Interviewer: A tryptophan sits on a strand at the site in question, next to a tyrosine and near several glutamates. It belongs to our target, a MoaF-like domain-containing protein from Flammeovirgaceae.

The target sequence is: MNKKDLAGKTLVYAYDNGESYQLDFEEKLVKWTCIAGSAKGYSGTEIYDFAEVAPDILFVSWLEKSREVVSAVFNLNTMKVFCSYVYEMEKHQWEGKIISFSGR

The starting nanobody is: QVQLQESGGGLVQAGGSLRLSCAASGNISSAYIMGWYRQAPGKERELVAGILRGVTTNYADSVKGRFTISRDNAKNTVYLQMNSLKPEDTAVYYCAVMYLYYGSSSGVYAYWGQGTQVTVSS

A model of the two together, with the target as the first chain:
């Protein structure tokens, strides 16, 4: 799987802290939207990098406009997500569950 | 501990403008969310405008194009410029800053101001 294969797909997931996200993939850009939690209604569009690091294990990363790198691993075999990012010199690591991964 | 003090509310005619200020007692540049919320009588508190991780803004649909959130980190202050005010904008406006909670359980916690009344007469 490569970025052309991701184009048109949507990924929905929820972190244990109550924040839930939707990613809408294009070939070069990903739109993220917070659909539940404290950040509900916030969204952005970023240039992303992608690798399928093992069968059905997706590694997605992007640079936010705040200059923080967001890195996420989506394991479609276990339906788990793990995310790491740095904000204001503090590392944040979240985990949660994949709700759906679907395409047009 | 952060204490928040809102100012700039009051009575204004429809079509008028107000600028709300939220002064923080300390540095809030690292807040997960900085935002303005409002509560009208008999309604739930709703987001008006917010800044996520210092840069990403969100506005309620009802205020898009009329309200602008901004911040001045040197002054530890968050602003809400409210233009083209309507009677439907009448509410108590609250400033909030929210932080990520860490430890054995993750979450978000918030500091709230006391609120400032905005009344828009027709």
């Amino acid at each position: 799987m490569n970025k052309k294969d991701l184009a048109g797909k949507t990924l929905v997931y929820a972190y244990d802290n109550g924040e839930s996200y939707q990613l809408d993939f294009e070939e070069k850009l990903v739109k993220w939207t917070c659909i539940a939690g404290s950040a509900k209604g916030y969204s952005g569009t970023e240039i992303y990098d992608f690798a399928e690091v093992a069968p059905d294990i997706l590694f997605v990363s992007w640079l936010e406009k705040s200059r923080e790198v967001v890195s996420a691993v989506f394991n479609l075999n276990t339906m788990k997500v793990f995310c790491s990012y740095v904000y204001e010199m503090e590392k944040h690591q979240w985990e949660g569950k994949i709700i759906s991964f679907s395409g047009r | 501990q952060v204490q928040l003090q809102e100012s700039g509310g009051g009575l204004v005619q429809a079509g008028g403008s107000l600028r709300l200020s939220c002064a923080a007692s300390g540095n809030i540049s690292s807040a997960y969310i900085m935002g303005w919320y409002r509560q009208a009588p008999g309604k739930e508190r709703e987001l008006v405008a917010g800044i996520l991780r210092g840069v990403t803004t969100n506005y309620a649909d009802s205020v898009k194009g009329r309200f602008t959130i901004s911040r001045d980190n040197a002054k530890n202050t968050v602003y809400l410029q409210m233009n083209s005010l309507k009677p439907e904008d009448t509410a108590v406006y609250y400033c909030a800053v929210m932080y990520l909670y860490y430890g054995s359980s993750s979450g978000v916690y918030a500091y709230w101001g006391q609120g400032t009344q905005v009344t828009v007469s027709s």

How does the binder sit?

Designer: Every structure and outcome here is a model's prediction, with nothing measured. Numbering runs sequentially along each chain, without an antibody scheme. The binder's CDR2 loop covers target Trp32 and Tyr42, its Arg53 forming a salt bridge with target Glu64. CDR1 meets target Tyr87 and Trp94, and CDR3 reaches target His92 and Ser38. Each round makes replacements in the template, the best binder so far.

Interviewer: What do Asn58Glu and Tyr102Leu together do to affinity?

Designer: They reduce predicted affinity. In the template, Asn58 rests on target Gly41 and Tyr42, and Tyr102 on target His92. The variant has no reliable pose, so I can't trace the loss to either replacement.

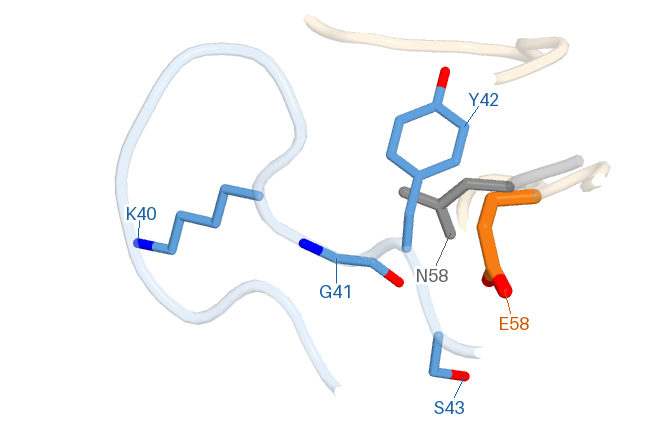
Asn58Glu beside target Gly41 and Tyr42, with the old side chain gray, the new one orange and target residues blue. Throughout, dashed lines are the polar contacts of just the one model drawn; the text goes by what most predictions agree on, which may be fewer bonds.

Interviewer: Does the variant with Thr56Tyr and Val108Pro hold the target more tightly?

Designer: Yes, much more tightly in the model, and it becomes the template. Thr56 touches only target Trp32. Tyr56 keeps that contact, extends to target Gly44, Glu64 and Lys65, and hydrogen-bonds to Glu46 and the Lys65 backbone. Pro108 meets target Ser38 as valine does. The long ring with its polar tip is the likelier cause, though the replacements come together.

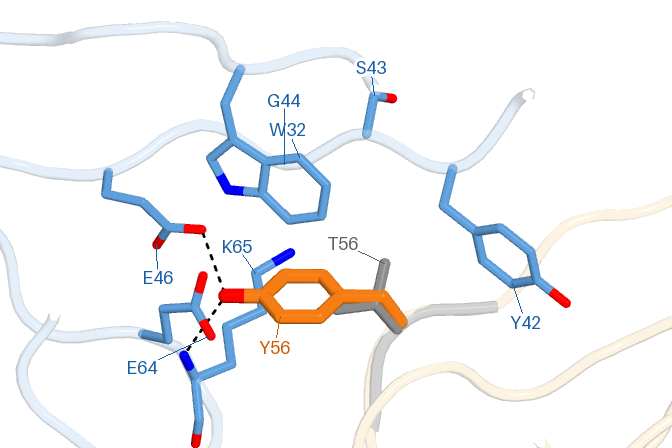
Thr56Tyr among target Trp32, Gly44, Glu46, Glu64 and Lys65.

Interviewer: Are Leu52Ile and Tyr102Lys expected to enhance or reduce affinity?

Designer: They're expected to reduce it sharply. Ile52 keeps target Trp32 and Tyr42 but loses Ala39, perhaps because it branches closer to the backbone than leucine. Position 102 goes from grazing target Lys91 to lying against Glu90. CDR1 also loses packing on target Trp94 and Ser38.

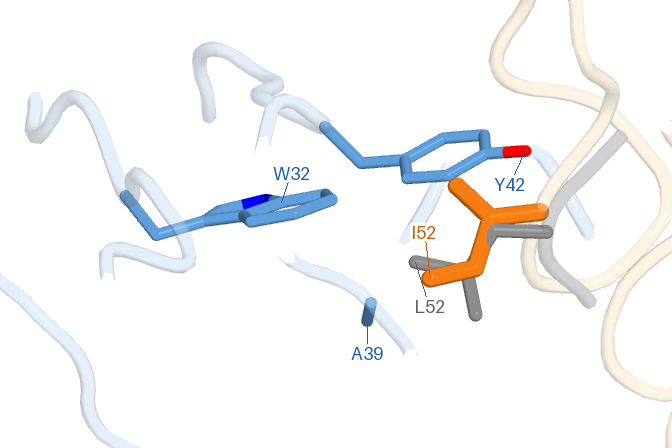
Leu52Ile with target Trp32, Ala39 and Tyr42.

Interviewer: Is the variant with Ser29Asn and Gly50Leu a stronger binder?

Designer: No, it's predicted to be far weaker. Ser29 only brushes target Tyr87 and Glu88, and Gly50 only brushes target Tyr42. Leucine may need room that glycine leaves free, but with no dependable pose that is a guess.

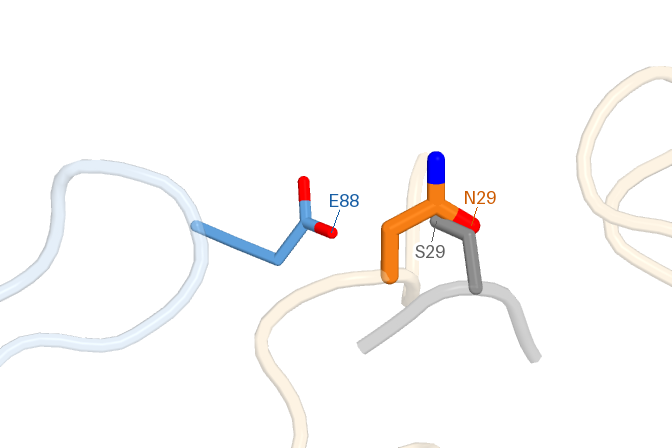
Ser29Asn near target Glu88.

Interviewer: How would you categorise Tyr56Val with Gly103Ser?

Designer: Affinity-reducing, by prediction. Val56 lies against target Trp32 and Tyr42 but cannot make the tyrosine's hydrogen bonds. Position 103 has no lasting contact either way, which points to the lost tyrosine. A new salt bridge from binder Arg53 to target Glu68 doesn't make up the difference.

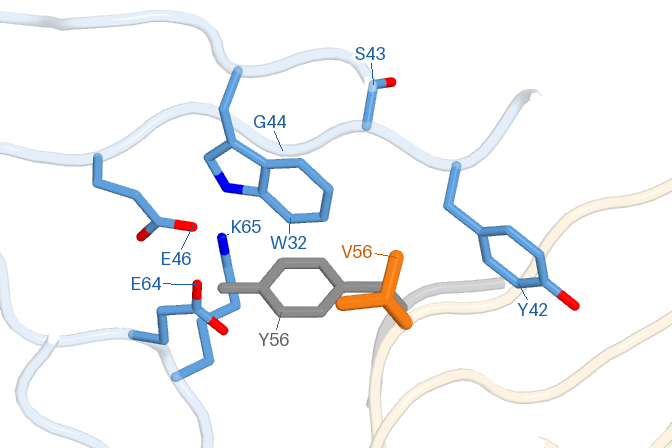
Tyr56Val with target Trp32, Tyr42, Glu46 and Lys65.

Interviewer: What do Arg53Leu, Tyr56Leu and Asn58Leu do to affinity?

Designer: Computed affinity falls steeply, and the variant finds no convincing pose. Leucine can supply neither Arg53's salt bridge to target Glu64 nor Tyr56's hydrogen bonds, and Asn58's fit on target Gly41 and Tyr42 is altered too. I infer that this patch needs more than hydrophobic bulk.

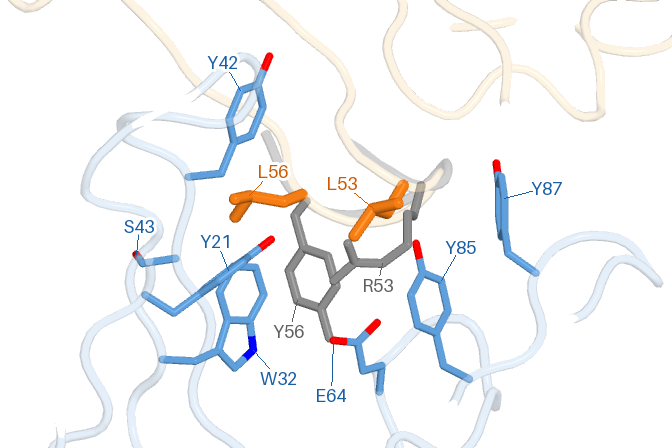
Arg53Leu and Tyr56Leu laid onto the template's pose, near target Trp32, Tyr42, Glu64 and Tyr87.

Interviewer: Do Tyr56Thr and Ser106Asp tighten the grip?

Designer: Seemingly not; the modelled grip loosens. Thr56 reaches only target Trp32 and Tyr42, its hydroxyl presumably too close to the backbone to stand in for tyrosine's. Position 106 loses a faint contact with target Asn17. CDR1 gains hydrogen bonds to target Glu19, Tyr21 and Glu90, without rescuing the variant.

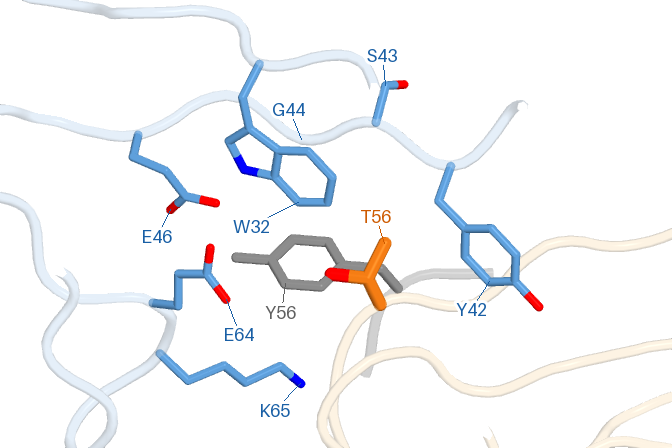
Tyr56Thr with target Trp32, Tyr42, Glu46 and Lys65.

Interviewer: Should Ala31Leu, Tyr102Leu and Ser105Tyr enhance or reduce affinity?

Designer: They're expected to reduce it. Leu102 gains packing on target His92 and Trp94. However, Leu31 trades a backbone hydrogen bond to target Tyr87 for packing, and Tyr105 loses serine's backbone pairing with target Asn17. The pose shifts and binder Leu52 leaves target Trp32, so the added bulk may cost more than it brings.

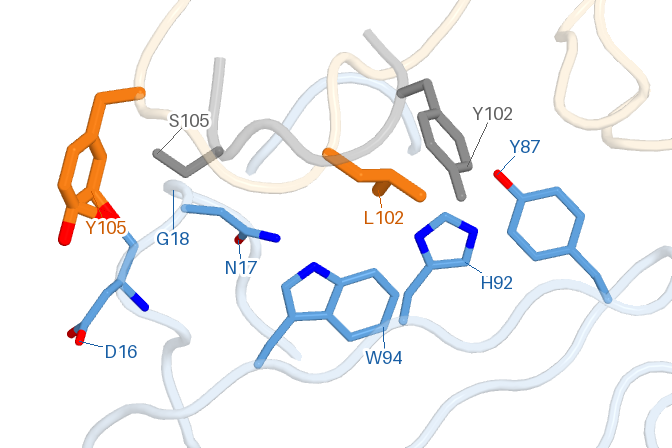
Tyr102Leu and Ser105Tyr near target Asn17, His92 and Trp94, with the old binder laid onto the new pose.

Interviewer: Do Tyr32Arg and Tyr102Phe make a stronger binder?

Designer: No, a weaker one in the prediction. Binder Tyr32 sits against target Ala39 and Trp94, whereas arginine forms a salt bridge with Glu19 and hydrogen-bonds to Tyr21 and Ser38. Phe102 settles on target His92. Binder Ile33 loses target Ser38, and binder Gly54 its bond to target Tyr87, but the contacts don't clearly explain the drop.

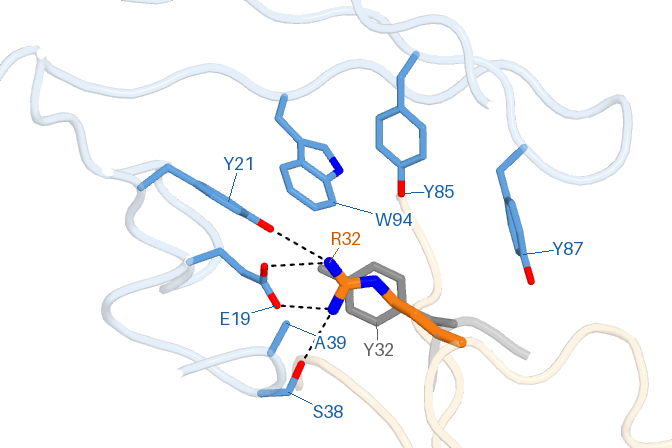
Tyr32Arg among target Glu19, Tyr21, Ser38, Ala39 and Trp94.

Interviewer: Which category fits Leu100Tyr, Gly103Ser and Pro108Ile?

Designer: Affinity-enhancing, as computed, and all are carried into the template. Position 100 moves from target His92 and Trp94 to Ser38, which Ile108 contacts as proline does. Ser103 has no stable partner. Binder Arg53 adds a salt bridge to target Glu68, and binder Tyr32 hydrogen-bonds to target Ser38. The loops may simply sit better; no single replacement can take the credit.

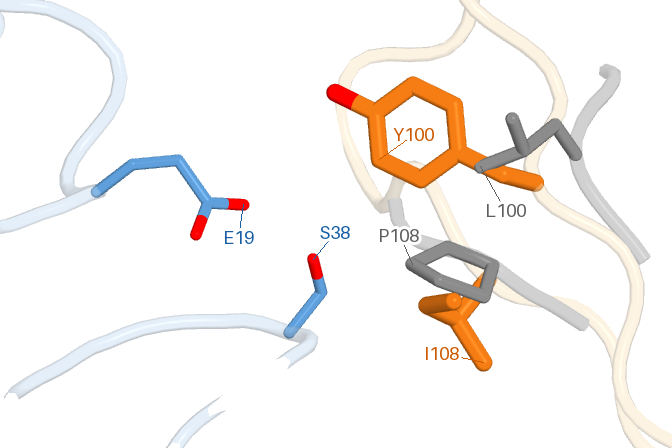
Leu100Tyr and Pro108Ile near target Glu19 and Ser38, with the old binder laid onto the new pose.

Interviewer: What happens to affinity with Gly50Phe and Ile51Phe?

Designer: It's predicted to drop heavily. Both original residues just skim target Tyr42, and the variant has no trustworthy pose. As with leucine at 50, crowding at the base of CDR2 is plausible, though neither round changes that glycine alone.

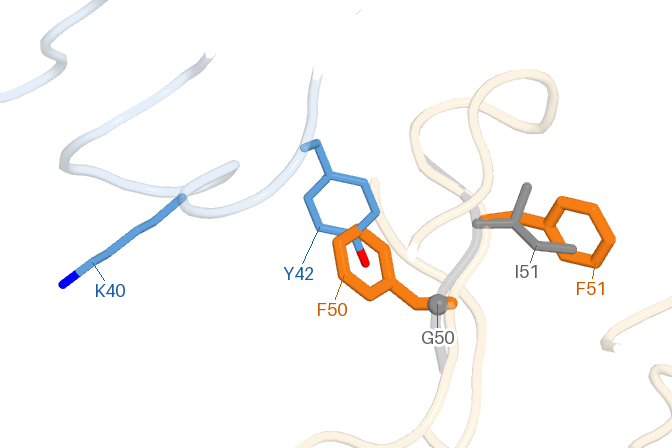
Gly50Phe and Ile51Phe laid onto the template's pose, beside target Lys40 and Tyr42.

Interviewer: Does the variant with Tyr56Thr and Tyr102Gly hold on more tightly?

Designer: Seemingly not; its predicted grip is much looser. Thr56 again gives up the bonds to target Glu46 and Lys65. In this template, Tyr102 lies on target His92 and Trp94 and hydrogen-bonds to the latter, while glycine keeps no steady contact. Losing both rings probably weakens CDR2 and CDR3 at once.

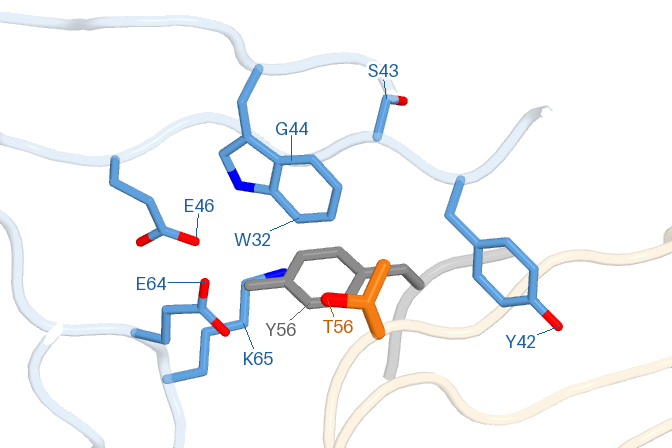
Tyr56Thr beside target Trp32, Tyr42, Gly44, Glu46 and Lys65.

Interviewer: Are Val55Ala, Tyr56Glu and Asn58Asp expected to be enhancing or reducing?

Designer: Strongly reducing is the expectation, and the pose is uncertain. Alanine offers less surface than Val55, which rests on target Lys65 and Ser66. The others trade the tyrosine's network and Asn58's neutral amide for acids, and target Glu46 and Glu64 could well repel a negative charge at 56.

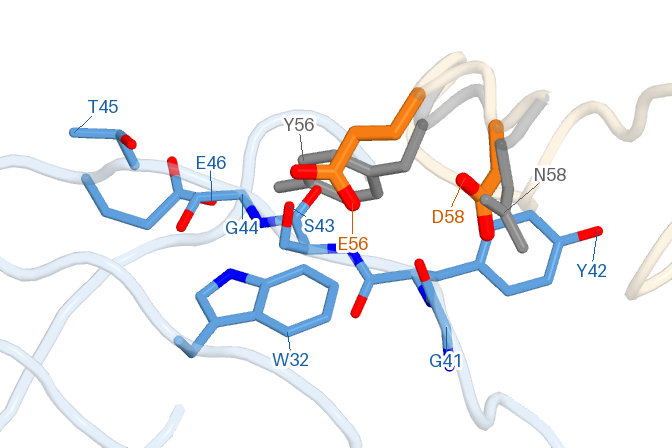
Tyr56Glu and Asn58Asp laid onto the template's pose, near target Trp32, Gly41, Tyr42 and Glu46.

Interviewer: Is the Tyr32Phe and Tyr56Val variant a stronger binder?

Designer: No, it's modelled as much weaker. Without a hydroxyl, Phe32 loses the hydrogen bond to target Ser38 and lies against Glu19, Ala39 and Trp94. Val56 again manages only target Trp32 and Tyr42, and binder Tyr102 slips off target His92. The new packing apparently can't repay those losses.

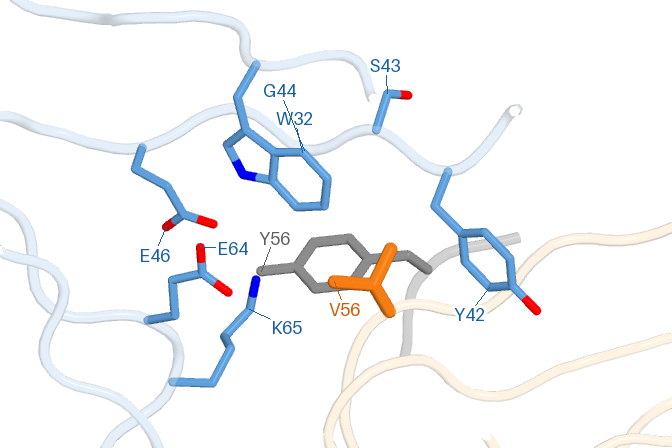
Tyr56Val beside target Trp32, Tyr42, Gly44, Glu46 and Lys65.

Interviewer: How would you categorise Tyr32Glu with Tyr101Gly?

Designer: Affinity-enhancing in the model, and both join the template. Glu32 leaves target Ser38 to hydrogen-bond with Tyr85 and His92, packing against Tyr85 and Tyr87. A carboxylate suits those hydrogen-bond donors. Tyr101 has no firm contact, whereas the Gly101 backbone bonds to target His92, perhaps because glycine lets the loop bend closer. Binder Tyr102 leaves target His92 and Trp94. Either replacement could drive the gain.

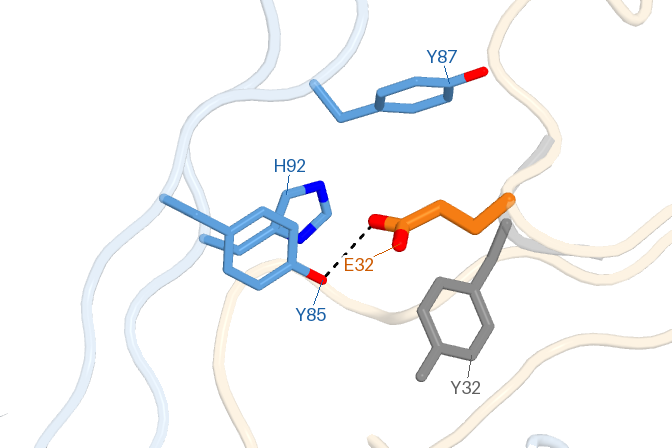
Tyr32Glu with target Tyr85, Tyr87 and His92, with the old binder laid onto the new pose.

Interviewer: What do Tyr56Ser, Tyr102Asn and Ser104Asp do to affinity?

Designer: They greatly reduce predicted affinity, leaving no credible pose. Besides Tyr56, they disturb Tyr102, now bonded to target Lys91 and the Gln93 backbone, and Ser104, which nestles against target Asp16, Asn17 and Trp94 and bonds to the Asn17 and Glu95 backbones. Aspartate may be unwelcome beside those acidic residues.

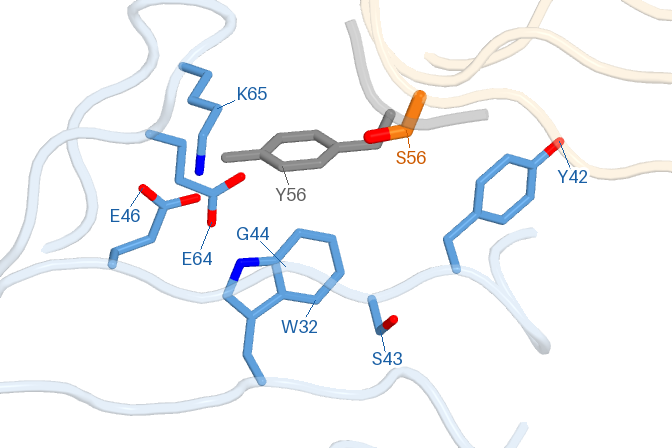
Tyr56Ser with target Trp32, Glu46, Glu64 and Lys65.

Interviewer: Do Glu32Ile and Tyr56Ser give a tighter hold?

Designer: Seemingly not; the computed hold is far looser. Ile32 keeps target Tyr87 but cannot make glutamate's hydrogen bonds to Tyr85 and His92. Ser56 has no consistent contact, even with target Trp32. The pose shifts and binder Val55 loses target Lys65, suggesting that the replaced side chains help seat the binder.

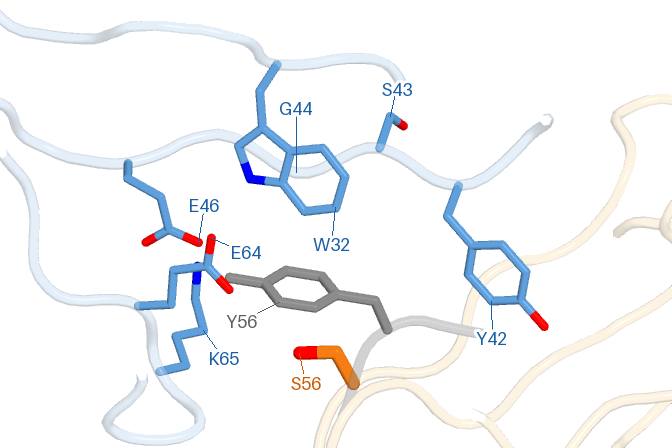
Tyr56Ser beside target Trp32, Tyr42, Gly44, Glu46 and Lys65.

Interviewer: Which design comes out best overall?

Designer: The template carrying Tyr32Glu, Thr56Tyr, Leu100Tyr, Tyr101Gly, Gly103Ser and Val108Ile. It is predicted to bind far better than the start, with a confidently modelled interface.

Its sequence is: QVQLQESGGGLVQAGGSLRLSCAASGNISSAEIMGWYRQAPGKERELVAGILRGVYTNYADSVKGRFTISRDNAKNTVYLQMNSLKPEDTAVYYCAVMYYGYSSSSGIYAYWGQGTQVTVSS

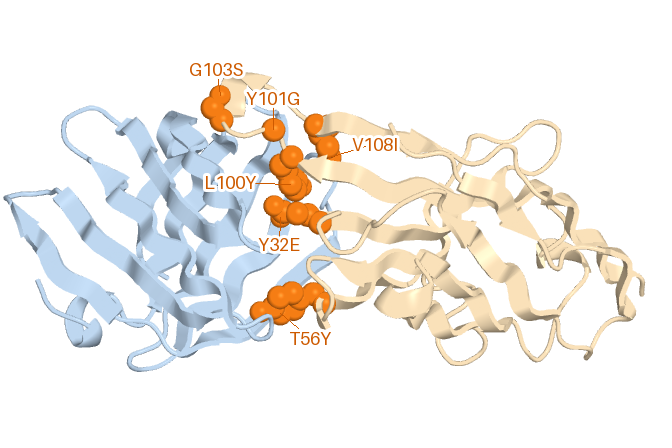
The whole final complex, with the target pale blue, the binder pale orange and side chains that differ from the start as orange spheres.

Interviewer: What does this target want from a binder?

Designer: Above all, the predictions favor tyrosine at binder position 56, with its ring on target Trp32 and hydrogen bonds to Glu46 and the Lys65 backbone. Every variant that replaces it fares worse, though always alongside other changes. Around it, they favor hydrophobic Leu52 and Val55, a positive Arg53 facing target Glu64 and Glu68, and a neutral Asn58 over target Gly41 and Tyr42.

In CDR1 they favor Glu32, accepting hydrogen bonds from target Tyr85 and His92, paired with a flexible Gly101 in CDR3. That loop's Tyr100 ends up bonded to target Glu19 and resting on Trp94, with Tyr102 against target Lys91 and a small Ser104 by target Asn17. Binder Ile33 and Ile108 cover target Ser38.

With the caution that replacements always come in groups, they argue against bulk at binder position 50, acids at 56, 58 or 104, and trading hydrogen bonds or salt bridges for hydrophobic packing alone.